Q: The target is an ATP-binding protein from Propionivibrio: MDRAPQSFPAHPDALPAVLSCVDCCREDIDPDTLIRARIAVEELFMNFVRHARPQGEGESLQAWLEVSCAGGRMDLCFEDSASPFDPFAGLDSVLEALEQPLELRSEGGVGRLLIRQLADSASYSRSDGRNRIELLFAPRSRRWLANV

The starting design is an 89-residue minibinder: MPRGYGYVIFRVRLPAEEGRVLVEVKYDGEEIEVEITTRRDPETGEYELSAELVFPEDDDYRVLVLAEVLPSDDPDIAVFLFSVVVYRR

In silico complex, binder last:
Amino acid sequence: MDRAPQSFPAHPDALPAVLSCVDCCREDIDPDTLIRARIAVEELFMNFVRHARPQGEGESLQAWLEVSCAGGRMDLCFEDSASPFDPFAGLDSVLEALEQPLELRSEGGVGRLLIRQLADSASYSRSDGRNRIELLFAPRSRRWLANV
Amino acid sequence: MPRGYGYVIFRVRLPAEEGRVLVEVKYDGEEIEVEITTRRDPETGEYELSAELVFPEDDDYRVLVLAEVLPSDDPDIAVFLFSVVVYRR
Repeated sequence: MDRAPQSFPAHPDALPAVLSCVDCCREDIDPDTLIRARIAVEELFMNFVRHARPQGEGESLQAWLEVSCAGGRMDLCFEDSASPFDPFAGLDSVLEALEQPLELRSEGGVGRLLIRQLADSASYSRSDGRNRIELLFAPRSRRWLANV
Repeated sequence: MPRGYGYVIFRVRLPAEEGRVLVEVKYDGEEIEVEITTRRDPETGEYELSAELVFPEDDDYRVLVLAEVLPSDDPDIAVFLFSVVVYRR
């Protein structure tokens, strides 16, 4: 049975339903990849709940999540009706700020960095009055490869 | 899903064989310590990462560590951003 995309209000009580969309892939996606996707989606949704502003007066805030999985990989499309906001813009400045002593740092932006670290691909676009974020999650090695 | 989040910027002078760093993470009002260890493979020059919950000892916690290499102005110093997520089963 085909289902229309479910919308979610800007309220933390909707988070379990949002995460259920991710969990639909449980049978096709390894647990480590699934937990990365769950954490990234939670960060996206809670950022929407906490910070999104309506595009105009009287407009309601809604979010949508579409999840597809094939070949052990997850594609997620998160959209919202808020005013334009690219969560991935300006992350170099956030990284530079993290080098400051903890008591002097801004707490903003760390969640956005986390999303980028969790996803294998992340992109932002804006069209038709919606912010659109596309994430890809694929299996990863337990070993990180850093060549400096 | 309730979880704790912590991070640390770890700077190491190359070549470094091993590194250890502790990250404090607050989770549900509790202080949680995670130890991240790094080990350089001398044959490839690549780094392996592992993390263990150090305190409190509790089998219900799960730890996810994410690593990113940050730019460095000094070619002899490697800079890592380690992000740690703690959650329950």

Where does it sit?

A: Its strands lie against target helices carrying Ile35, Ile39, Leu98, Leu114 and Gln117, and also reach the target's C-terminal tail. All structures and binding outcomes here are computed, not measured.

Q: Take that design as the reference, meaning the best so far. Does predicted binding drop with the binder swaps Leu66Lys and Phe80Lys?

A: Yes, sharply. Binder Leu66 rests against target Gln117 and Leu118, while binder Phe80 grazes the tail. With the lysines, no reliable pose emerges. Charge may suit these hydrophobic positions poorly, but neither swap is isolated.

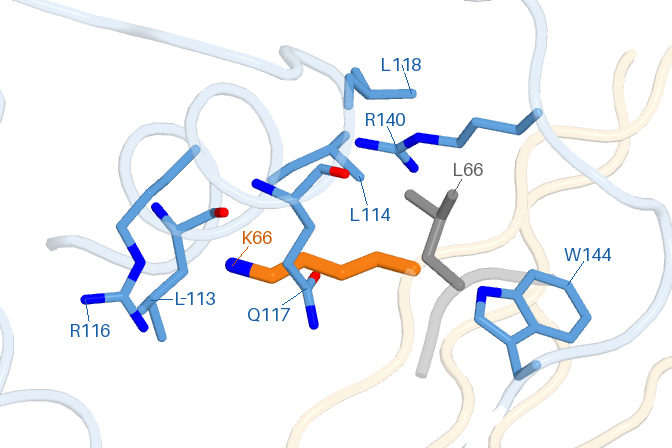
Leu66Lys overlaid on the reference pose, old side chain gray and new orange, with target residues including Gln117 and Leu118 in blue. These views use one predicted model apiece and draw its polar contacts as dashes; the text counts only contacts that most of the models share.

Q: Would Tyr7Val with Leu49Trp make binding worse or better?

A: Neither, by the prediction. Valine keeps target Leu98 but gives up tyrosine's contacts with target Arg105 and Val110. Tryptophan stays against target Trp144 and adds packing and a backbone hydrogen bond with target Arg142. Gains may offset losses, and the reference stays.

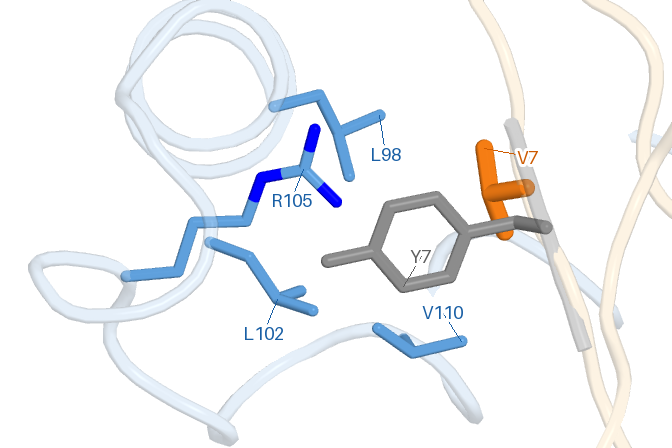
Tyr7Val with target Leu98, Arg105 and Val110.

Q: How do Ala67Ile and Leu70Trp alter recognition of the target?

A: Predicted recognition worsens greatly. The original alanine meets target Trp144 and the leucine meets target Leu95, whereas the variant has no dependable placement. Both replacements are bulkier, so crowding is plausible.

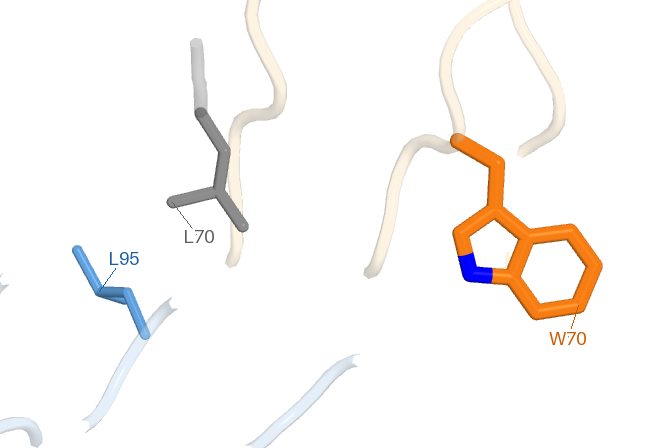
Leu70Trp overlaid on the reference pose, with target Leu95.

Q: Could Tyr7Lys, Leu14Glu and Asp41Thr cost the binder some grip?

A: Yes, the modelled grip loosens severely, leaving no convincing pose. Charges replace a tyrosine lying on target Leu98 and Val110 and a leucine touching target Val148, which may spoil hydrophobic packing. Binder Asp41 has no lasting contact to lose.

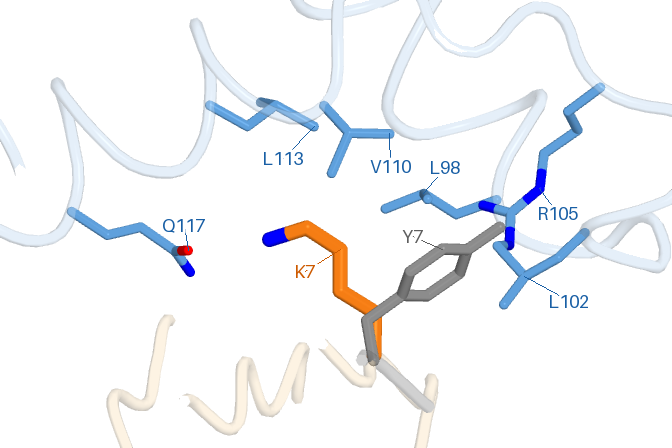
Tyr7Lys with target Leu98, Arg105 and Val110.

Q: I'm tempted to skip Arg3Glu, Gly45Ala and Ser83Glu. Would I miss a better binder?

A: No, predicted binding declines steeply. In the reference, binder Arg3 forms a salt bridge with target Glu42, binder Ser83 hydrogen-bonds to target Gln117, and binder Gly45 skims the tail. The variant cannot be placed with confidence, so repulsion between the new Glu3 and target Glu42 is only a possibility.

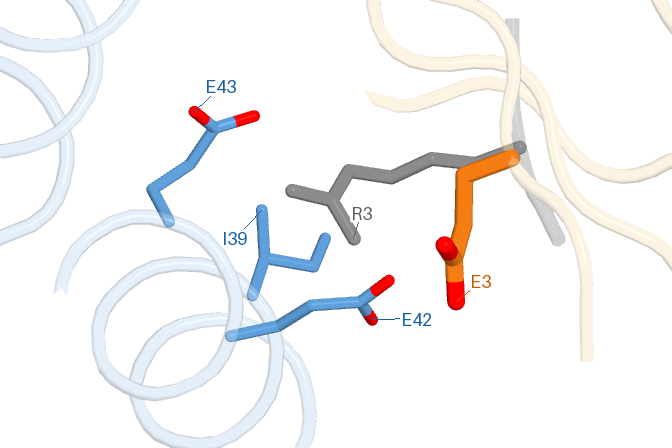
Arg3Glu overlaid on the reference pose, with target Ile39, Glu42 and Glu43.

Q: Judge the round with Tyr5Leu, Val65Met and Leu81Trp: does binding drop?

A: No, it is predicted to hold steady. Binder Leu5 keeps tyrosine's packing on target Val110 and Leu114, and the methionine only brushes target Arg142. Tryptophan trades target Leu98 for Leu95, Leu113 and Gln117, while binder Tyr7 loses its hydrogen bond to target Arg105. None of these swaps carries forward.

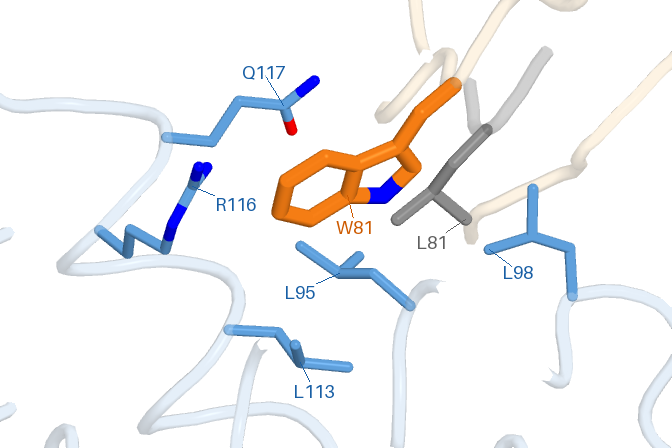
Leu81Trp with target Leu95, Leu98, Leu113 and Gln117.

Q: Would Arg3Glu, Glu48Gln and Leu64Val make the binder worse or better?

A: Much worse, as modelled, with no trustworthy pose. The first two swaps remove the charge pairing with target Glu42 and Arg143, a possible cause. Binder Leu64 has only glancing contacts, though its swap cannot be cleared.

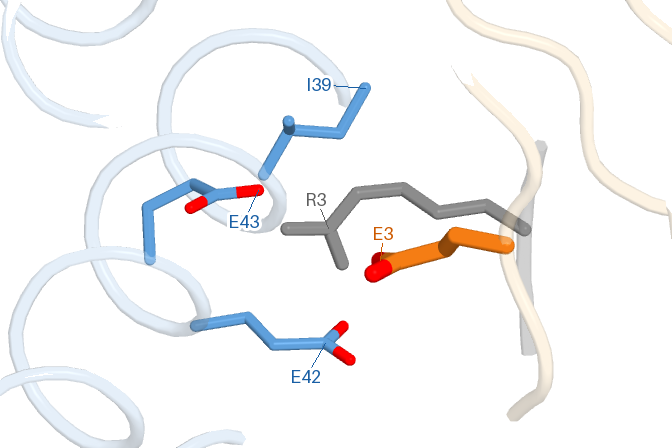
Arg3Glu superimposed on the reference pose, with target Glu42 and Glu43.

Q: What do Thr44Tyr and Leu66Asp do to recognition?

A: It deteriorates badly in the prediction, and no clear binding mode appears. Binder Thr44 sits in a loop with no stable target contact. Aspartate would put a charge where leucine meets target Leu118, and it generally suits strands poorly, so it is the likelier cause.

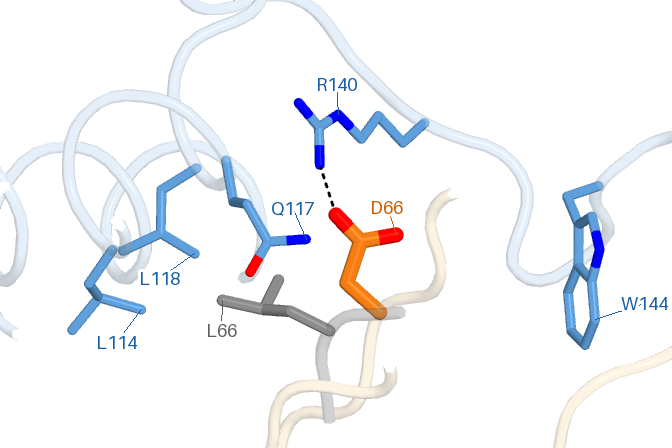
Leu66Asp with target Gln117, Leu118 and Arg140.

Q: Could Gly4Thr, Arg11Leu and Glu68Asp weaken the grip?

A: No, the predicted grip tightens greatly, and this becomes the reference. Where glycine has no steady partner, threonine packs against target Glu42 and hydrogen-bonds to it through backbone and side chain. Leucine exchanges arginine's salt bridge to target Glu99 for hydrophobic contact with target Leu98. The shorter aspartate keeps the hydrogen bond to target Gln117 but loses the bridge to target Arg116.

The pose also shifts: binder Tyr5 moves from target Leu114 to Ile39 and Glu42, which binder Arg3 leaves. No single swap can take the credit.

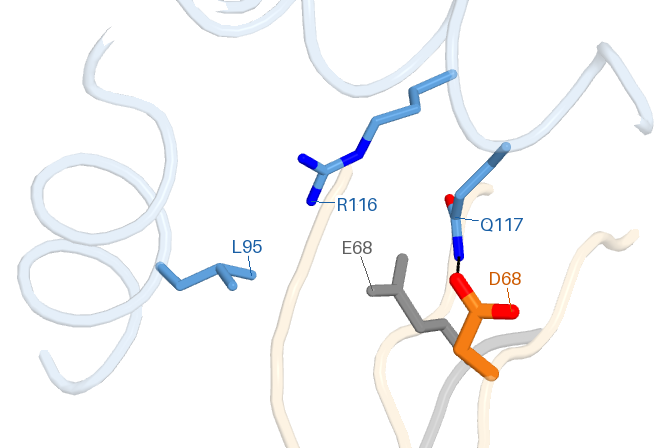
Glu68Asp with target Leu95, Arg116 and Gln117.

Q: If I drop Val63Ala, Leu66Glu and Ser83Asn, do I miss a better binder?

A: No, expected binding declines. Glutamate gains salt bridges with target Arg36 and Arg140 but gives up leucine's packing on target Gln117 and Leu118. Asparagine touches that glutamine without serine's hydrogen bond, and alanine loses target Val148. The new charge pairs apparently fail to repay these losses.

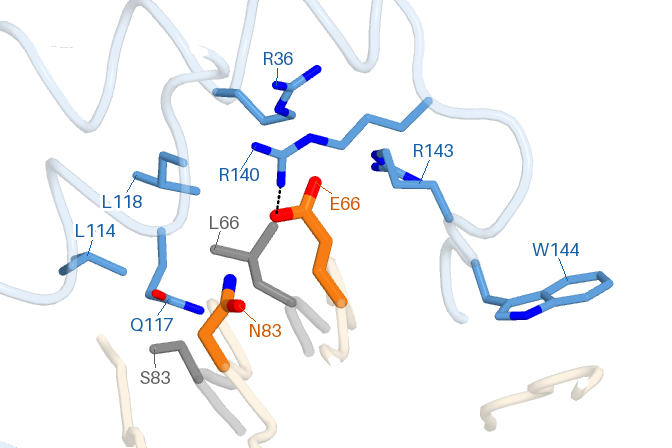
Leu66Glu and Ser83Asn with target Arg36, Gln117, Leu118 and Arg140.

Q: Judge Tyr5Arg with Phe10Met: does binding fall?

A: Yes, it is predicted to fall. Arginine keeps tyrosine's packing and bridges to target Glu42, but the hydrogen bond to target Glu43 goes. Binder Arg3 also loses its bridge to that residue, and binder Thr4 its backbone bond to target Glu42, suggesting a disturbed loop. The methionine swap forfeits only a faint touch on target Arg105.

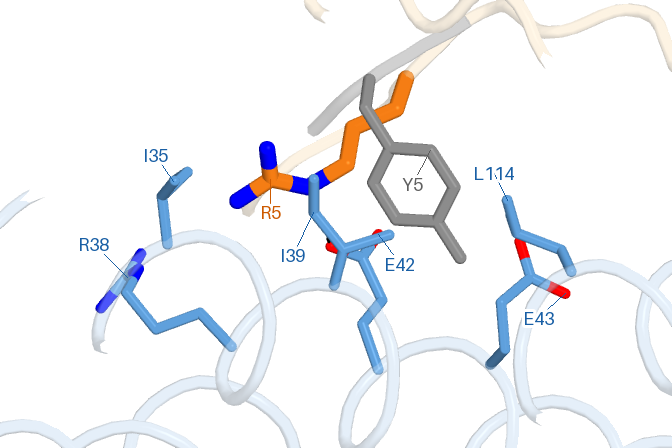
Tyr5Arg with target Ile39, Glu42 and Glu43.

Q: Hypothetically, is the binder worse or better with Ile32Phe and Ala51Pro?

A: Better, by the prediction, and both swaps join the reference. Binder position 32 has no steady target contact before or after, and proline loses alanine's slight brush with target Ala146. The contacts do not explain this gain.

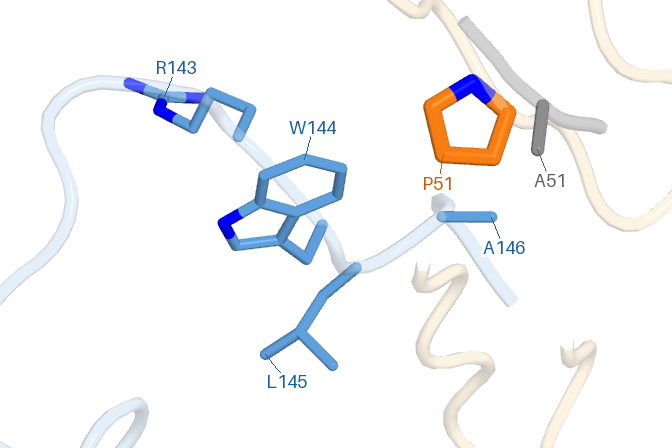
Ala51Pro with target Arg143, Trp144, Leu145 and Ala146.

Q: How do Val12Ala and Ser50Glu affect recognition?

A: Computed recognition is essentially unchanged, so the reference stands. Neither strand position engages the target consistently with either side chain.

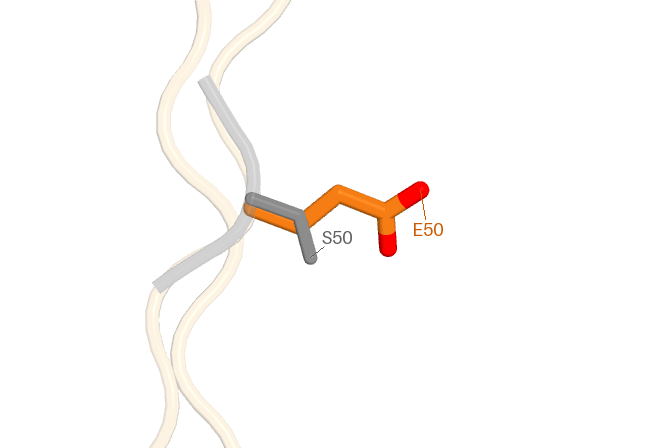
Ser50Glu, with no target residue near enough to draw.

Q: Could Thr4Gly, Glu48Pro and Ser83Ala cost some grip?

A: Yes, the modelled grip loosens. Glycine keeps the backbone bond to target Glu42 but loses threonine's side-chain bond and packing. Alanine cannot make serine's bond to target Gln117, and proline drops a marginal contact with target Arg142. The missing hydroxyls may matter, as may a proline within a strand.

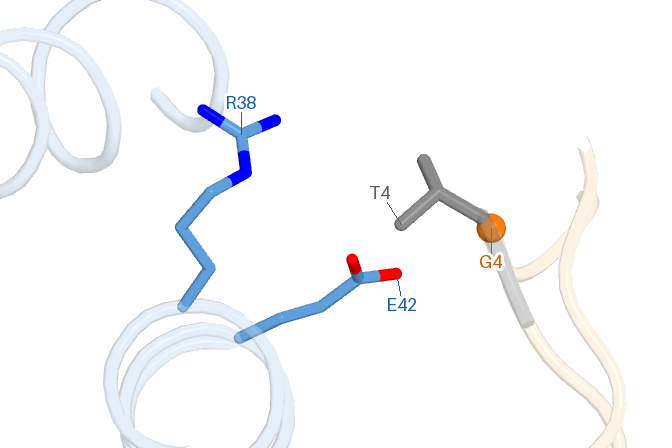
Thr4Gly with target Arg38 and Glu42.

Q: Would leaving out Tyr5Val, Tyr7Phe and Tyr87Glu mean missing a better binder?

A: No, predicted binding is far weaker. Valine loses tyrosine's hold on target Ile39, Glu42 and Glu43. Phenylalanine still lies against target Leu114 but lacks the hydroxyl that bonds to target Glu43 and the Gly111 backbone. Glutamate trades packing on target Ile35 for a bridge to target Arg38. Any of these could contribute.

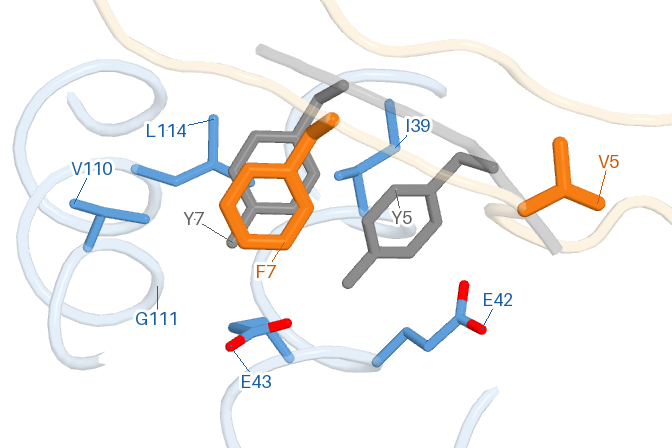
Tyr7Phe and Tyr5Val with target Ile39, Glu43, Gly111 and Leu114.

Q: Does binding drop in the round with Ile9Val and Ser50Glu?

A: No, it holds steady in the prediction, and neither swap is kept. Valine retains target Val110 and Leu113 but loses target Leu114 and a backbone bond to target Arg105. Added packing by binder Tyr7 on target Glu43 and Gly111 may compensate. The glutamate finds no partner.

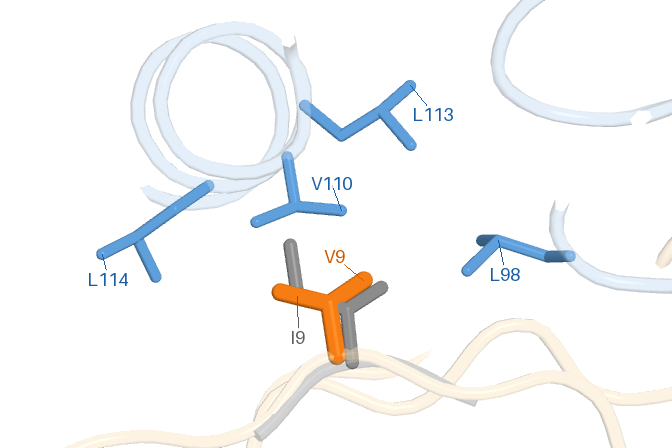
Ile9Val with target Val110, Leu113 and Leu114.

Q: Would Ile9Val be worse or better paired with Thr38Val?

A: Neither: computed binding roughly matches the reference, which stays. Binder Val9 and Tyr7 adjust as before, and binder position 38 remains off the interface. A smaller branched side chain seems tolerable at position 9.

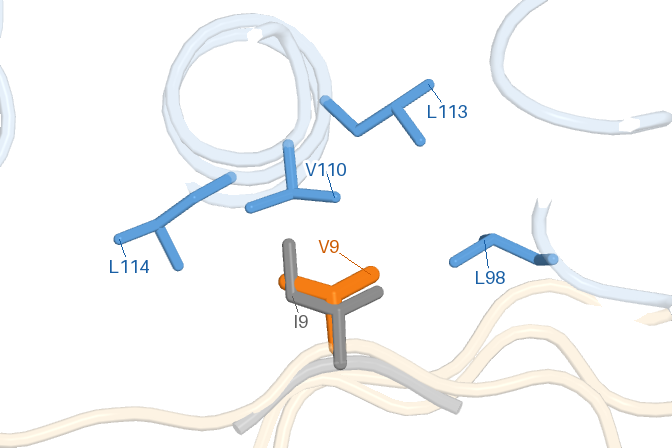
Ile9Val with target Leu98, Val110, Leu113 and Leu114.

Q: How do Arg13Lys and Ser72Thr change recognition?

A: Hardly at all, as modelled, and neither carries forward. Lysine loses arginine's fleeting touch on target Glu99, and binder loop position 72 has no regular partner either way. Both are conservative swaps away from the main contacts.

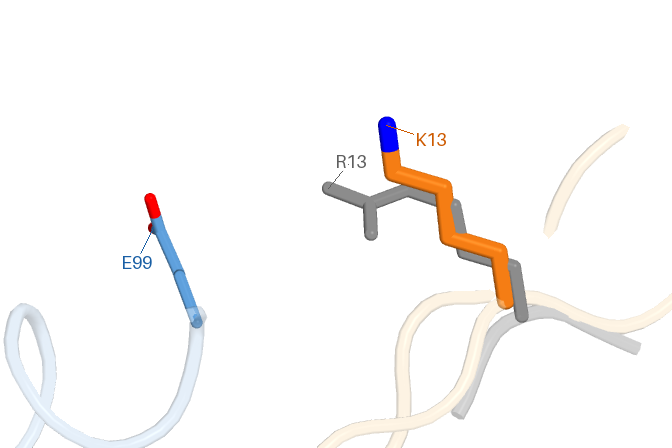
Arg13Lys with target Glu99.

Q: Could Ile9Val, Ser50Glu and Val63Pro loosen the grip?

A: Yes, the predicted loss is large, with no credible pose. The first two swaps are neutral together, which points to Val63Pro. Binder Val63 has no steady target contact in this reference, so the harm is probably structural: proline lacks the backbone NH used in strand pairing.

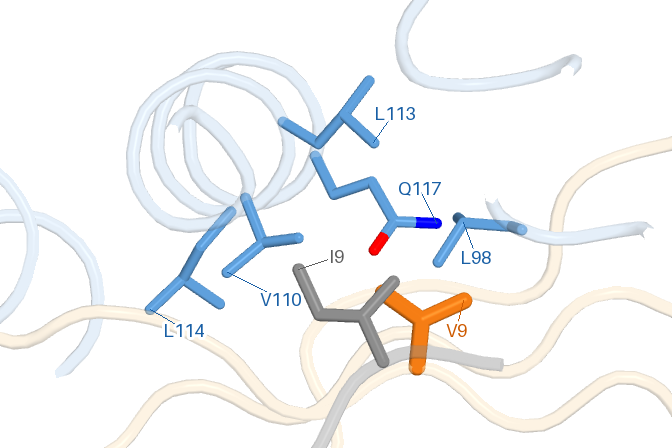
Ile9Val overlaid on the reference pose, with target Val110, Leu113 and Leu114.

Q: Which design comes out best overall?

A: The one carrying Gly4Thr, Arg11Leu, Ile32Phe, Ala51Pro and Glu68Asp. It has a confidently modelled interface and is predicted to bind far better than the start.

Its sequence is: MPRTYGYVIFLVRLPAEEGRVLVEVKYDGEEFEVEITTRRDPETGEYELSPELVFPEDDDYRVLVLADVLPSDDPDIAVFLFSVVVYRR

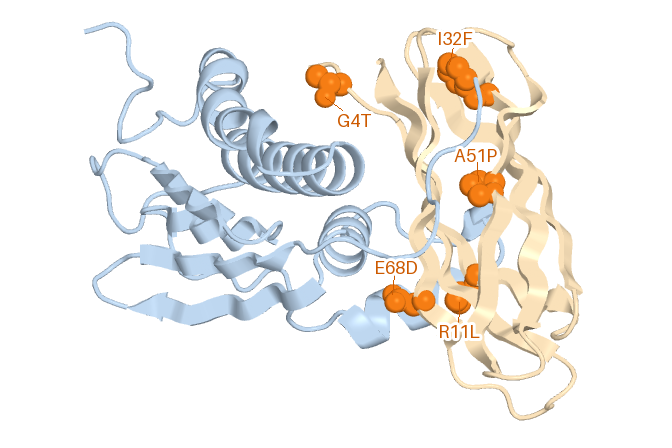
The final complex, target pale blue and binder pale orange, with side chains that differ from the start as orange spheres.

Q: What does this target want from a binder?

A: The predictions favor hydrogen-bond donors facing target Glu42 and Glu43, supplied by binder Thr4, Tyr5 and Tyr7. They favor hydrophobic side chains at binder positions 9 and 11, against target Val110, Leu113 and Leu98, and the best design keeps a tyrosine at 87 against target Ile35. Around target Gln117, they favor packing from binder Leu66 and Leu81 alongside short polar partners, binder Asp68 and Ser83. Binder Phe32 and Pro51 help as a pair, for reasons unclear.

They disfavor charge at binder position 66, proline at 63, and giving up packing or hydrogen bonds for new salt bridges. Because the swaps come in groups, these preferences for individual positions remain inferences.